Researcher: This site on the Phosphotyrosine protein phosphatase I domain-containing protein from Acalyptratae mixes aromatic side chains with charges of both signs. How does a helical minibinder cover the rings while accommodating the charges?

The target sequence is MKILFVCLGNTCRSPMAESVMEHLIQKHQLHDWHTDSAGLRDWNVGREPQGRAQHLLQQHGLKSRHLSRLITSQDFYDFDYILGMDSENLKELQQMANSLRPQPHCKILLLGSFLERKEDEIIPDPYFSQGMGGFHSAYLQINESCEAFVKKHRDDNNGS

The starting binder is LNSALMSEAAVAVDRFKNRIEFGGEPPDPESQRLSRRARDAASEALRAVLASAGETHTPEERRVMRSMFRFLVKALAYLEQFEQ

The two are predicted to dock like this:
Amino acid sequence: MKILFVCLGNTCRSPMAESVMEHLIQKHQLHDWHTDSAGLRDWNVGREPQGRAQHLLQQHGLKSRHLSRLITSQDFYDFDYILGMDSENLKELQQMANSLRPQPHCKILLLGSFLERKEDEIIPDPYFSQGMGGFHSAYLQINESCEAFVKKHRDDNNGS
Amino acid sequence: LNSALMSEAAVAVDRFKNRIEFGGEPPDPESQRLSRRARDAASEALRAVLASAGETHTPEERRVMRSMFRFLVKALAYLEQFEQ
Repeated sequence: MKILFVCLGNTCRSPMAESVMEHLIQKHQLHDWHTDSAGLRDWNVGREPQGRAQHLLQQHGLKSRHLSRLITSQDFYDFDYILGMDSENLKELQQMANSLRPQPHCKILLLGSFLERKEDEIIPDPYFSQGMGGFHSAYLQINESCEAFVKKHRDDNNGS
Repeated sequence: LNSALMSEAAVAVDRFKNRIEFGGEPPDPESQRLSRRARDAASEALRAVLASAGETHTPEERRVMRSMFRFLVKALAYLEQFEQ
């Protein structure tokens, strides 16, 4: 299973999602699983995750060594799942995939779509939110969604 | 489009945010300096985005420009809270 997390800048939501998924992969010994993250804009290429994102990961015993990168056409052929954070991410990812030939077979979804509650499927961009509240909410949605994703799919790989 | 200007604006805004969230005691001279740099970089990038708005663009280019515009407007509004 190969999973790519995508947000606009690749410094807040998607690096947190990658770090959470990497932890779950190790915790459940999912040896064939791979995760990465990427951005839809090149503005932050080469930069570490934003300070509030790093702070929240550390509070949960996690960290990210990811450096921001732009999503590539090859990503649509290398990953089984490409997971956006919000509706604008999803729309742009789908438009990119629709323009590619041969047509990629990866599944393009919202990360939050793995939750039972539809009202929680959008993970808003916390970058300009005041304080830590927006980042806390995003982390909780990301963590719960990643756990739901693993629960749904791990039985295919856990028996190896 | 104006990738270098956007990168400079994003870096400058992030340095200011990191200073006030994890560093100094605003308003201090360093946070004021970083705020001014962020405002100048964001204003320059915004002027460039607006200057190109009258040109013909593909749907993809328009989508990128809208995201630049949204970021820069939010950045300038955020920075306004810290003006001296």

Modeller: Its first helix runs along the target's Trp43, Arg47, Gln50, Arg52 and Tyr127, while its third faces Arg41, Glu88 and Phe128. All the structures and effects on binding here are computed, and none is measured.

Researcher: What does V64P+F71M do?

Modeller: Predicted binding is much weaker. In the binder's third helix, Val64 rests against the target's Arg41, which proline only grazes. Met71 keeps Phe71's contacts with target Trp43 and Phe128, but trades Tyr127 for Leu8. A helix strained by proline and a missing aromatic ring are both plausible causes.

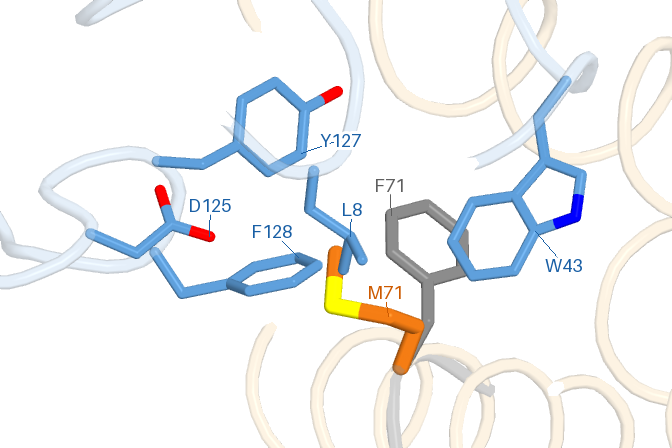
F71M is shown with the old side chain in gray, the new in orange, and target residues including Trp43, Tyr127 and Phe128 in blue. In every panel, a dashed line is a polar contact in that particular model; some don't hold up in repeat predictions, and the text doesn't count them.

Researcher: And S7A+F71L+A75P?

Modeller: It scores far below the starting sequence, with no reliable placement on the target. Alanine lacks the hydroxyl that binder Ser7 offers to the target's Trp43 backbone, leucine removes the ring at 71, and proline may distort the helix where Ala75 meets target Phe128. Their effects cannot be separated.

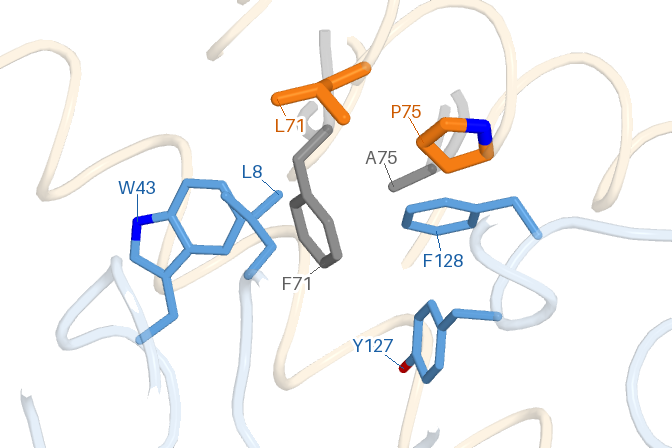
F71L and A75P are shown with target Leu8, Trp43, Tyr127 and Phe128.

Researcher: How does K17R+S67D+K74R compare?

Modeller: It is predicted to bind better and becomes the parent sequence. Binder Asp67 turns serine's hydrogen bond with target Arg41 into a salt bridge and touches Leu8, though it sits near the negative Glu88. Arg17 keeps lysine's hydrogen bond to the target's Tyr127 backbone and adds one to that of Ser129, still close to the positive Arg52. Arg74 lies against target Phe128 as lysine does. The charge pair may help, but it is not tested alone.

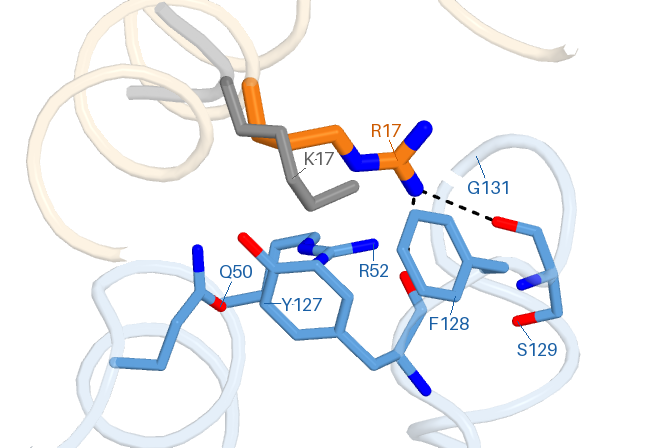
K17R is shown with target Arg52, Tyr127 and Ser129.

Researcher: What about D14E+F22W?

Modeller: The pair is predicted to be deleterious. In the binder's first helix, Glu14 reaches target Gln50 and the Gly51 backbone, keeping aspartate's side-chain hydrogen bond to Tyr127 but losing the backbone one. Trp22 covers target Gly51, Arg52 and His55 just as phenylalanine does, while binder Glu21 loses touch with target Gly131. Either larger side chain may disturb the fit.

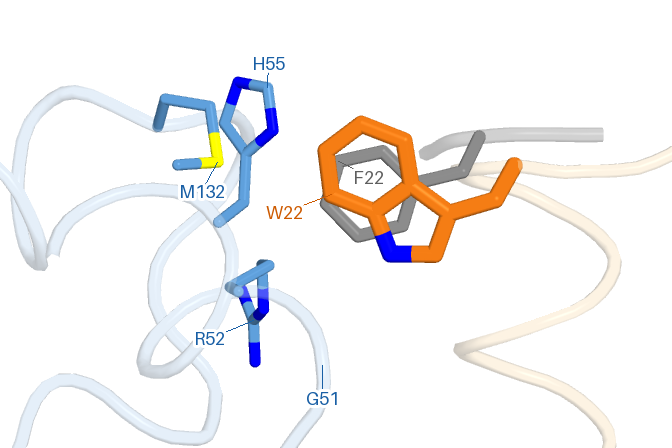
F22W is shown with target Gly51, Arg52 and His55.

Researcher: What happens with V11R+N18I+A75L?

Modeller: It scores far below the parent sequence, and its position on the target is uncertain. Arginine replaces a valine touching target Arg47, isoleucine cannot make binder Asn18's hydrogen bond to target Gln50, and leucine adds bulk where Ala75 meets target Phe128. Lost polar pairing or crowding could be responsible.

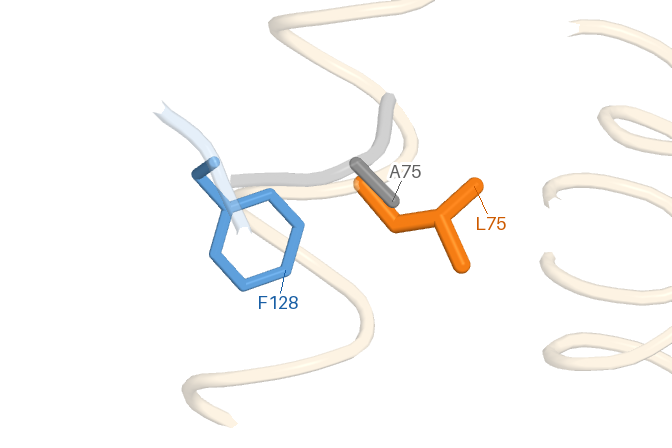
A75L is shown with target Phe128.

Researcher: And V11R+R17I?

Modeller: Predicted binding is stronger, and this becomes the parent sequence. Binder Ile17 gives up arginine's hydrogen bonds to the target backbone and settles against Tyr127, removing a positive charge near Arg52. Arg11 only brushes target Arg47, and binder Val13, Asp14 and Asp67 each lose some contact. I infer that less repulsion and nonpolar contact at 17 outweigh those losses, though the substitutions come together. Arg11 is tolerated here, which shifts suspicion for the previous design toward N18I or A75L.

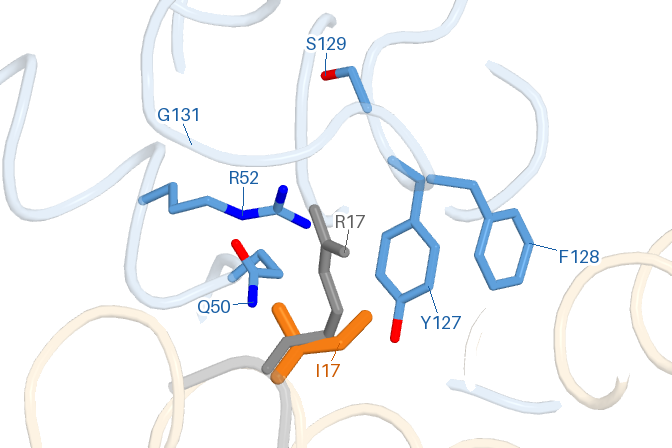
R17I is shown with target Arg52, Tyr127 and Ser129.

Researcher: What does D14K+F82Y do?

Modeller: It is predicted to bind far worse, and no dependable complex emerges. Binder Asp14 hydrogen-bonds to target Gln50 and Tyr127, whereas Phe82 hardly reaches Gln130. Lysine cannot accept those bonds and brings positive charge toward an arginine-rich surface, making D14K the likelier cause.

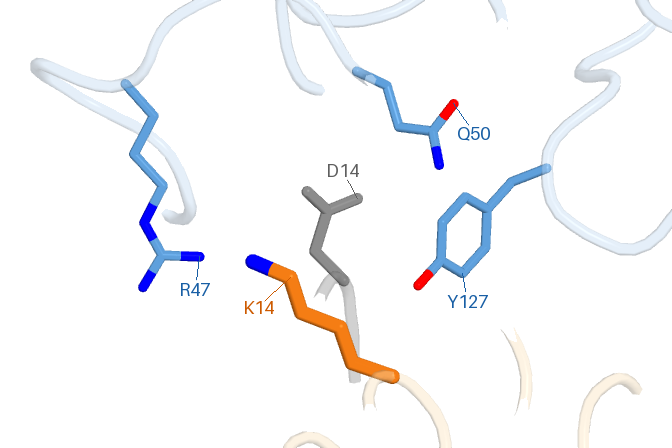
D14K is shown with target Arg47, Gln50 and Tyr127.

Researcher: How about S3R+T56D?

Modeller: It is predicted to be neutral, so the parent sequence stays. Near the start of the binder's first helix, Arg3 forms a salt bridge with target Asp42, which serine only skims. Loop position 56 makes no lasting contact either way. A bridge at the rim may add little because water competes for both charges.

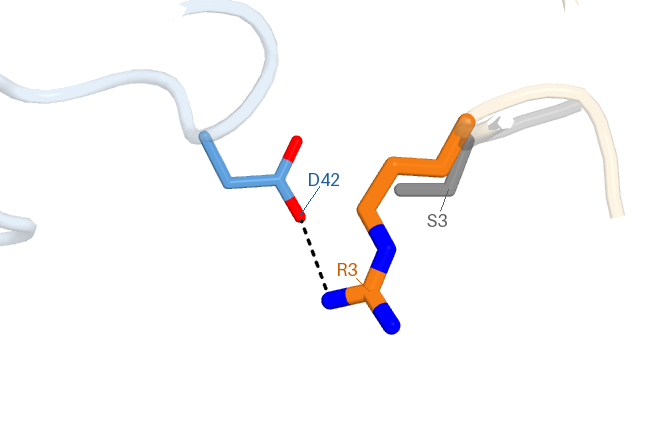
S3R is shown with target Asp42.

Researcher: And D28G+R63L?

Modeller: It scores level with the parent sequence. Binder Arg63 lightly touches target Arg41, Glu92 and Gln95, while leucine rests against Glu92, so a loose charged contact gives way to a modest nonpolar one. Binder Asp14 also gains contact with target Arg47. Loop position 28 stays off the interface.

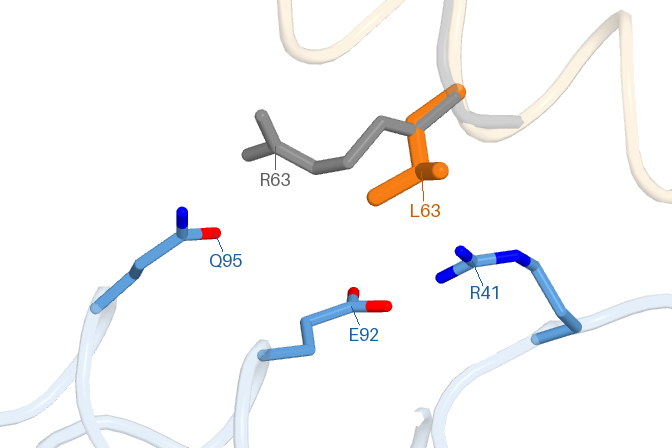
R63L is shown with target Arg41, Glu92 and Gln95.

Researcher: What about N2D+S43T+R63L?

Modeller: Predicted binding is about unchanged. Binder positions 2, in a loop, and 43, in the second helix, do not engage the target. Leu63 again meets target Glu92, while binder Ile17 and Asp67 pick up target Arg52 and Leu8 respectively, without evident benefit.

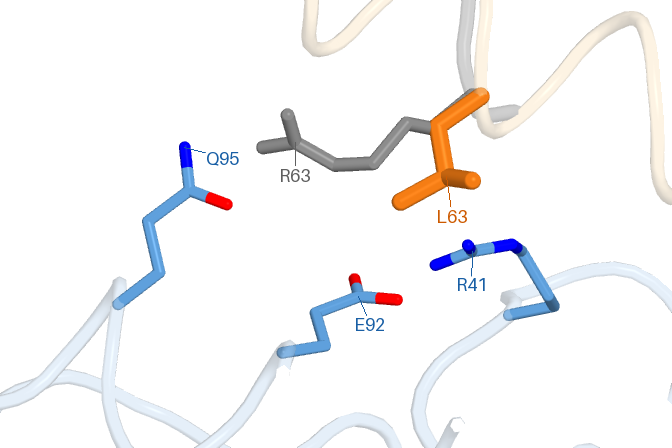
R63L is shown beside target Arg41, Glu92 and Gln95.

Researcher: And N2D+R63L+R74K?

Modeller: This too is predicted to be neutral. Binder Asp2 stays clear, Leu63 meets target Glu92, and Lys74 leans on target Phe128 as arginine does, probably because both offer a long aliphatic stem. Added contacts from binder Asp67 to target Leu8 and binder Tyr78 to target Gln130 bring no clear gain.

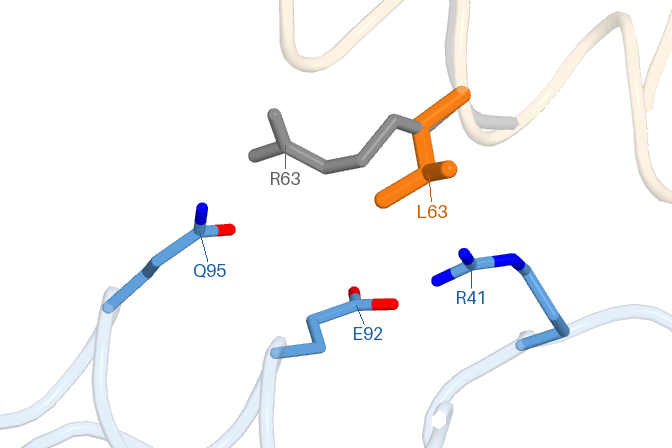
R63L is shown near target Arg41, Glu92 and Gln95.

Researcher: How does S3R+R19Q fare?

Modeller: It scores about the same as the parent sequence. Binder Arg3 again pairs with target Asp42, and position 19, though in the first helix, has no stable partner as arginine or glutamine. That supports reading the rim salt bridge as dispensable.

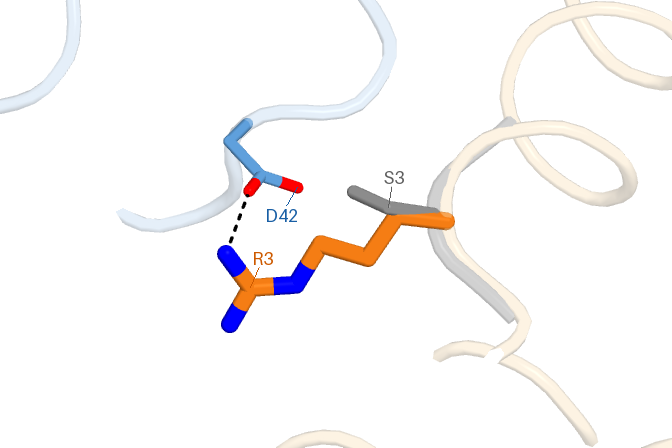
S3R is shown beside target Asp42.

Researcher: What of R11Q+R74K?

Modeller: It is predicted to bind about equally well. Binder Gln11 makes fuller contact with target Arg47 than arginine does, and Lys74 keeps the contact with target Phe128. Neither arginine appears essential, which suggests that the earlier gains owe more to positions 17 and 67.

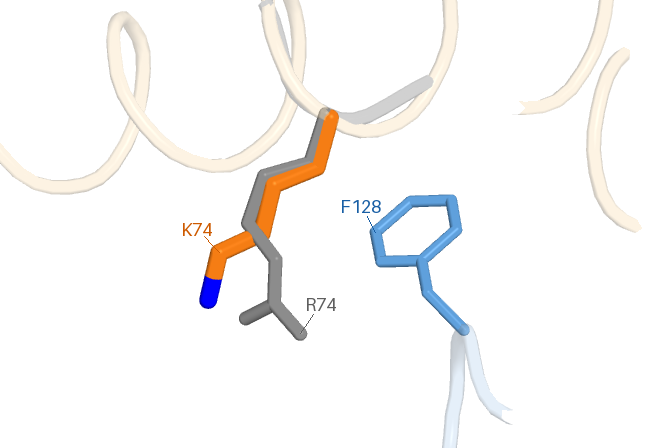
R74K is shown with target Phe128.

Researcher: And V13M+R66T+F82Y?

Modeller: Predicted binding hardly changes. Binder Met13 only grazes target Tyr127 and Phe128, like valine. Thr66 removes a positive charge near target Arg41, and Tyr82 loses a faint contact with Gln130. Binder Asp14 loses its hydrogen bond to target Gln50, while binder positions 14, 17 and 67 gain packing, so effects may cancel. Tolerance of Tyr82 strengthens the case against D14K.

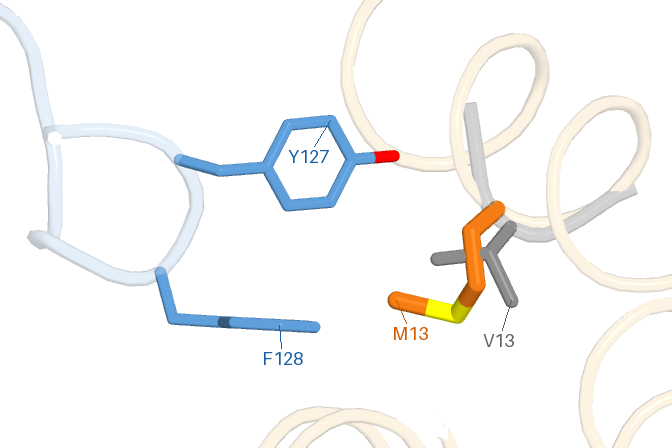
V13M is shown with target Tyr127 and Phe128.

Researcher: What does F22N+D67W+R74I do?

Modeller: It is predicted to be strongly deleterious, with no trustworthy binding arrangement. Asparagine removes the binder ring covering target Gly51, Arg52 and His55. Tryptophan replaces the acid paired with target Arg41, and isoleucine puts a short, branched side chain by Phe128. Any of these could contribute.

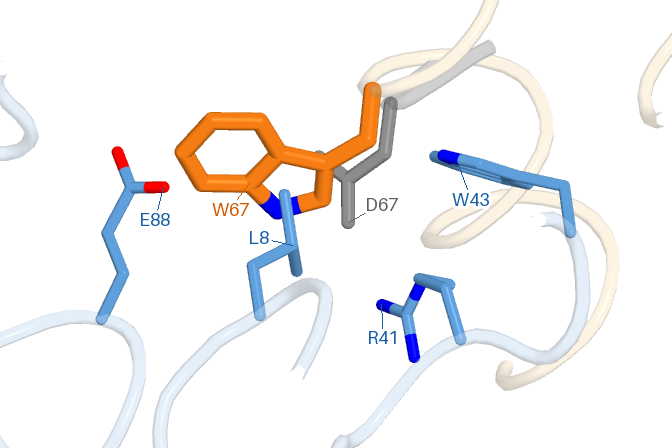
D67W, laid onto the earlier design's pose, is shown with target Leu8, Arg41, Trp43 and Glu88.

Researcher: And V64I+R74K?

Modeller: It scores on a par with the parent sequence. Binder Ile64 rests on target Arg41 as valine does, and Lys74 still meets Phe128, so these conservative substitutions preserve the packing. Binder Arg63 now lies near the like-charged target Arg41, with no clear net cost.

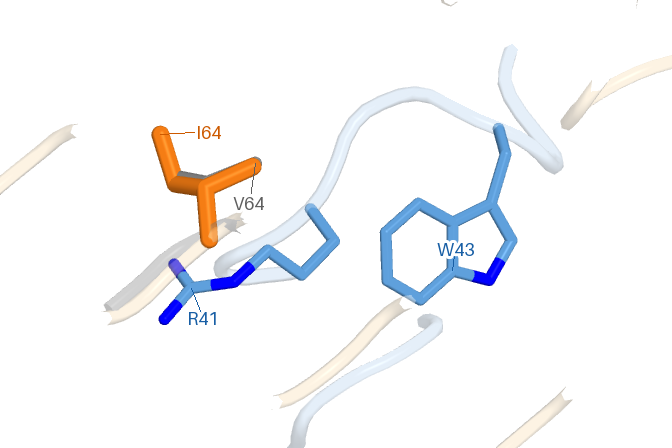
V64I is shown with target Arg41 and Trp43.

Researcher: Which design is best overall?

Modeller: The one carrying V11R+K17I+S67D+K74R. It is predicted to bind better than the starting binder, and its interface is modelled with confidence.

Its sequence is LNSALMSEAARAVDRFINRIEFGGEPPDPESQRLSRRARDAASEALRAVLASAGETHTPEERRVMRDMFRFLVRALAYLEQFEQ

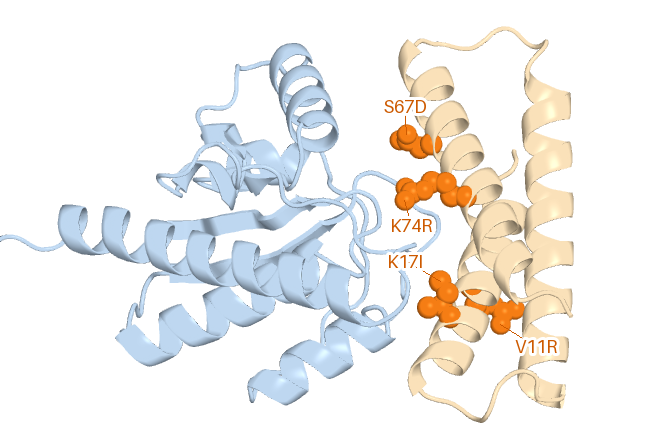
The final complex is shown with the target in pale blue, the binder in pale orange, and side chains that differ from the start as orange spheres.

Researcher: What does this target want from a binder?

Modeller: The predictions favor nonpolar cover for its aromatic residues, with the caveat that substitutions always come in groups. Binder Met6 and Met68 meet target Trp43, Ile17 and Phe71 meet Tyr127, and Phe71, Ala75, Tyr78 and an arginine or lysine at 74 surround Phe128. Binder Phe22 covers the target's Gly51, Arg52 and His55, and valine or isoleucine at 64 suits Arg41.

For polar partners, they favor a short acid at binder position 14 for target Gln50 and Tyr127, Asn18 for Gln50, and Ser7 for the Trp43 backbone. Binder Asp67 pairs with target Arg41, and binder Arg70 with target Glu88. Changes at binder positions 3, 11 and 63 make little predicted difference. The predictions argue against proline in the third helix, positive charge at 14 and probably 17, bulk at 67 or 75, and replacing the phenylalanines at 22 and 71.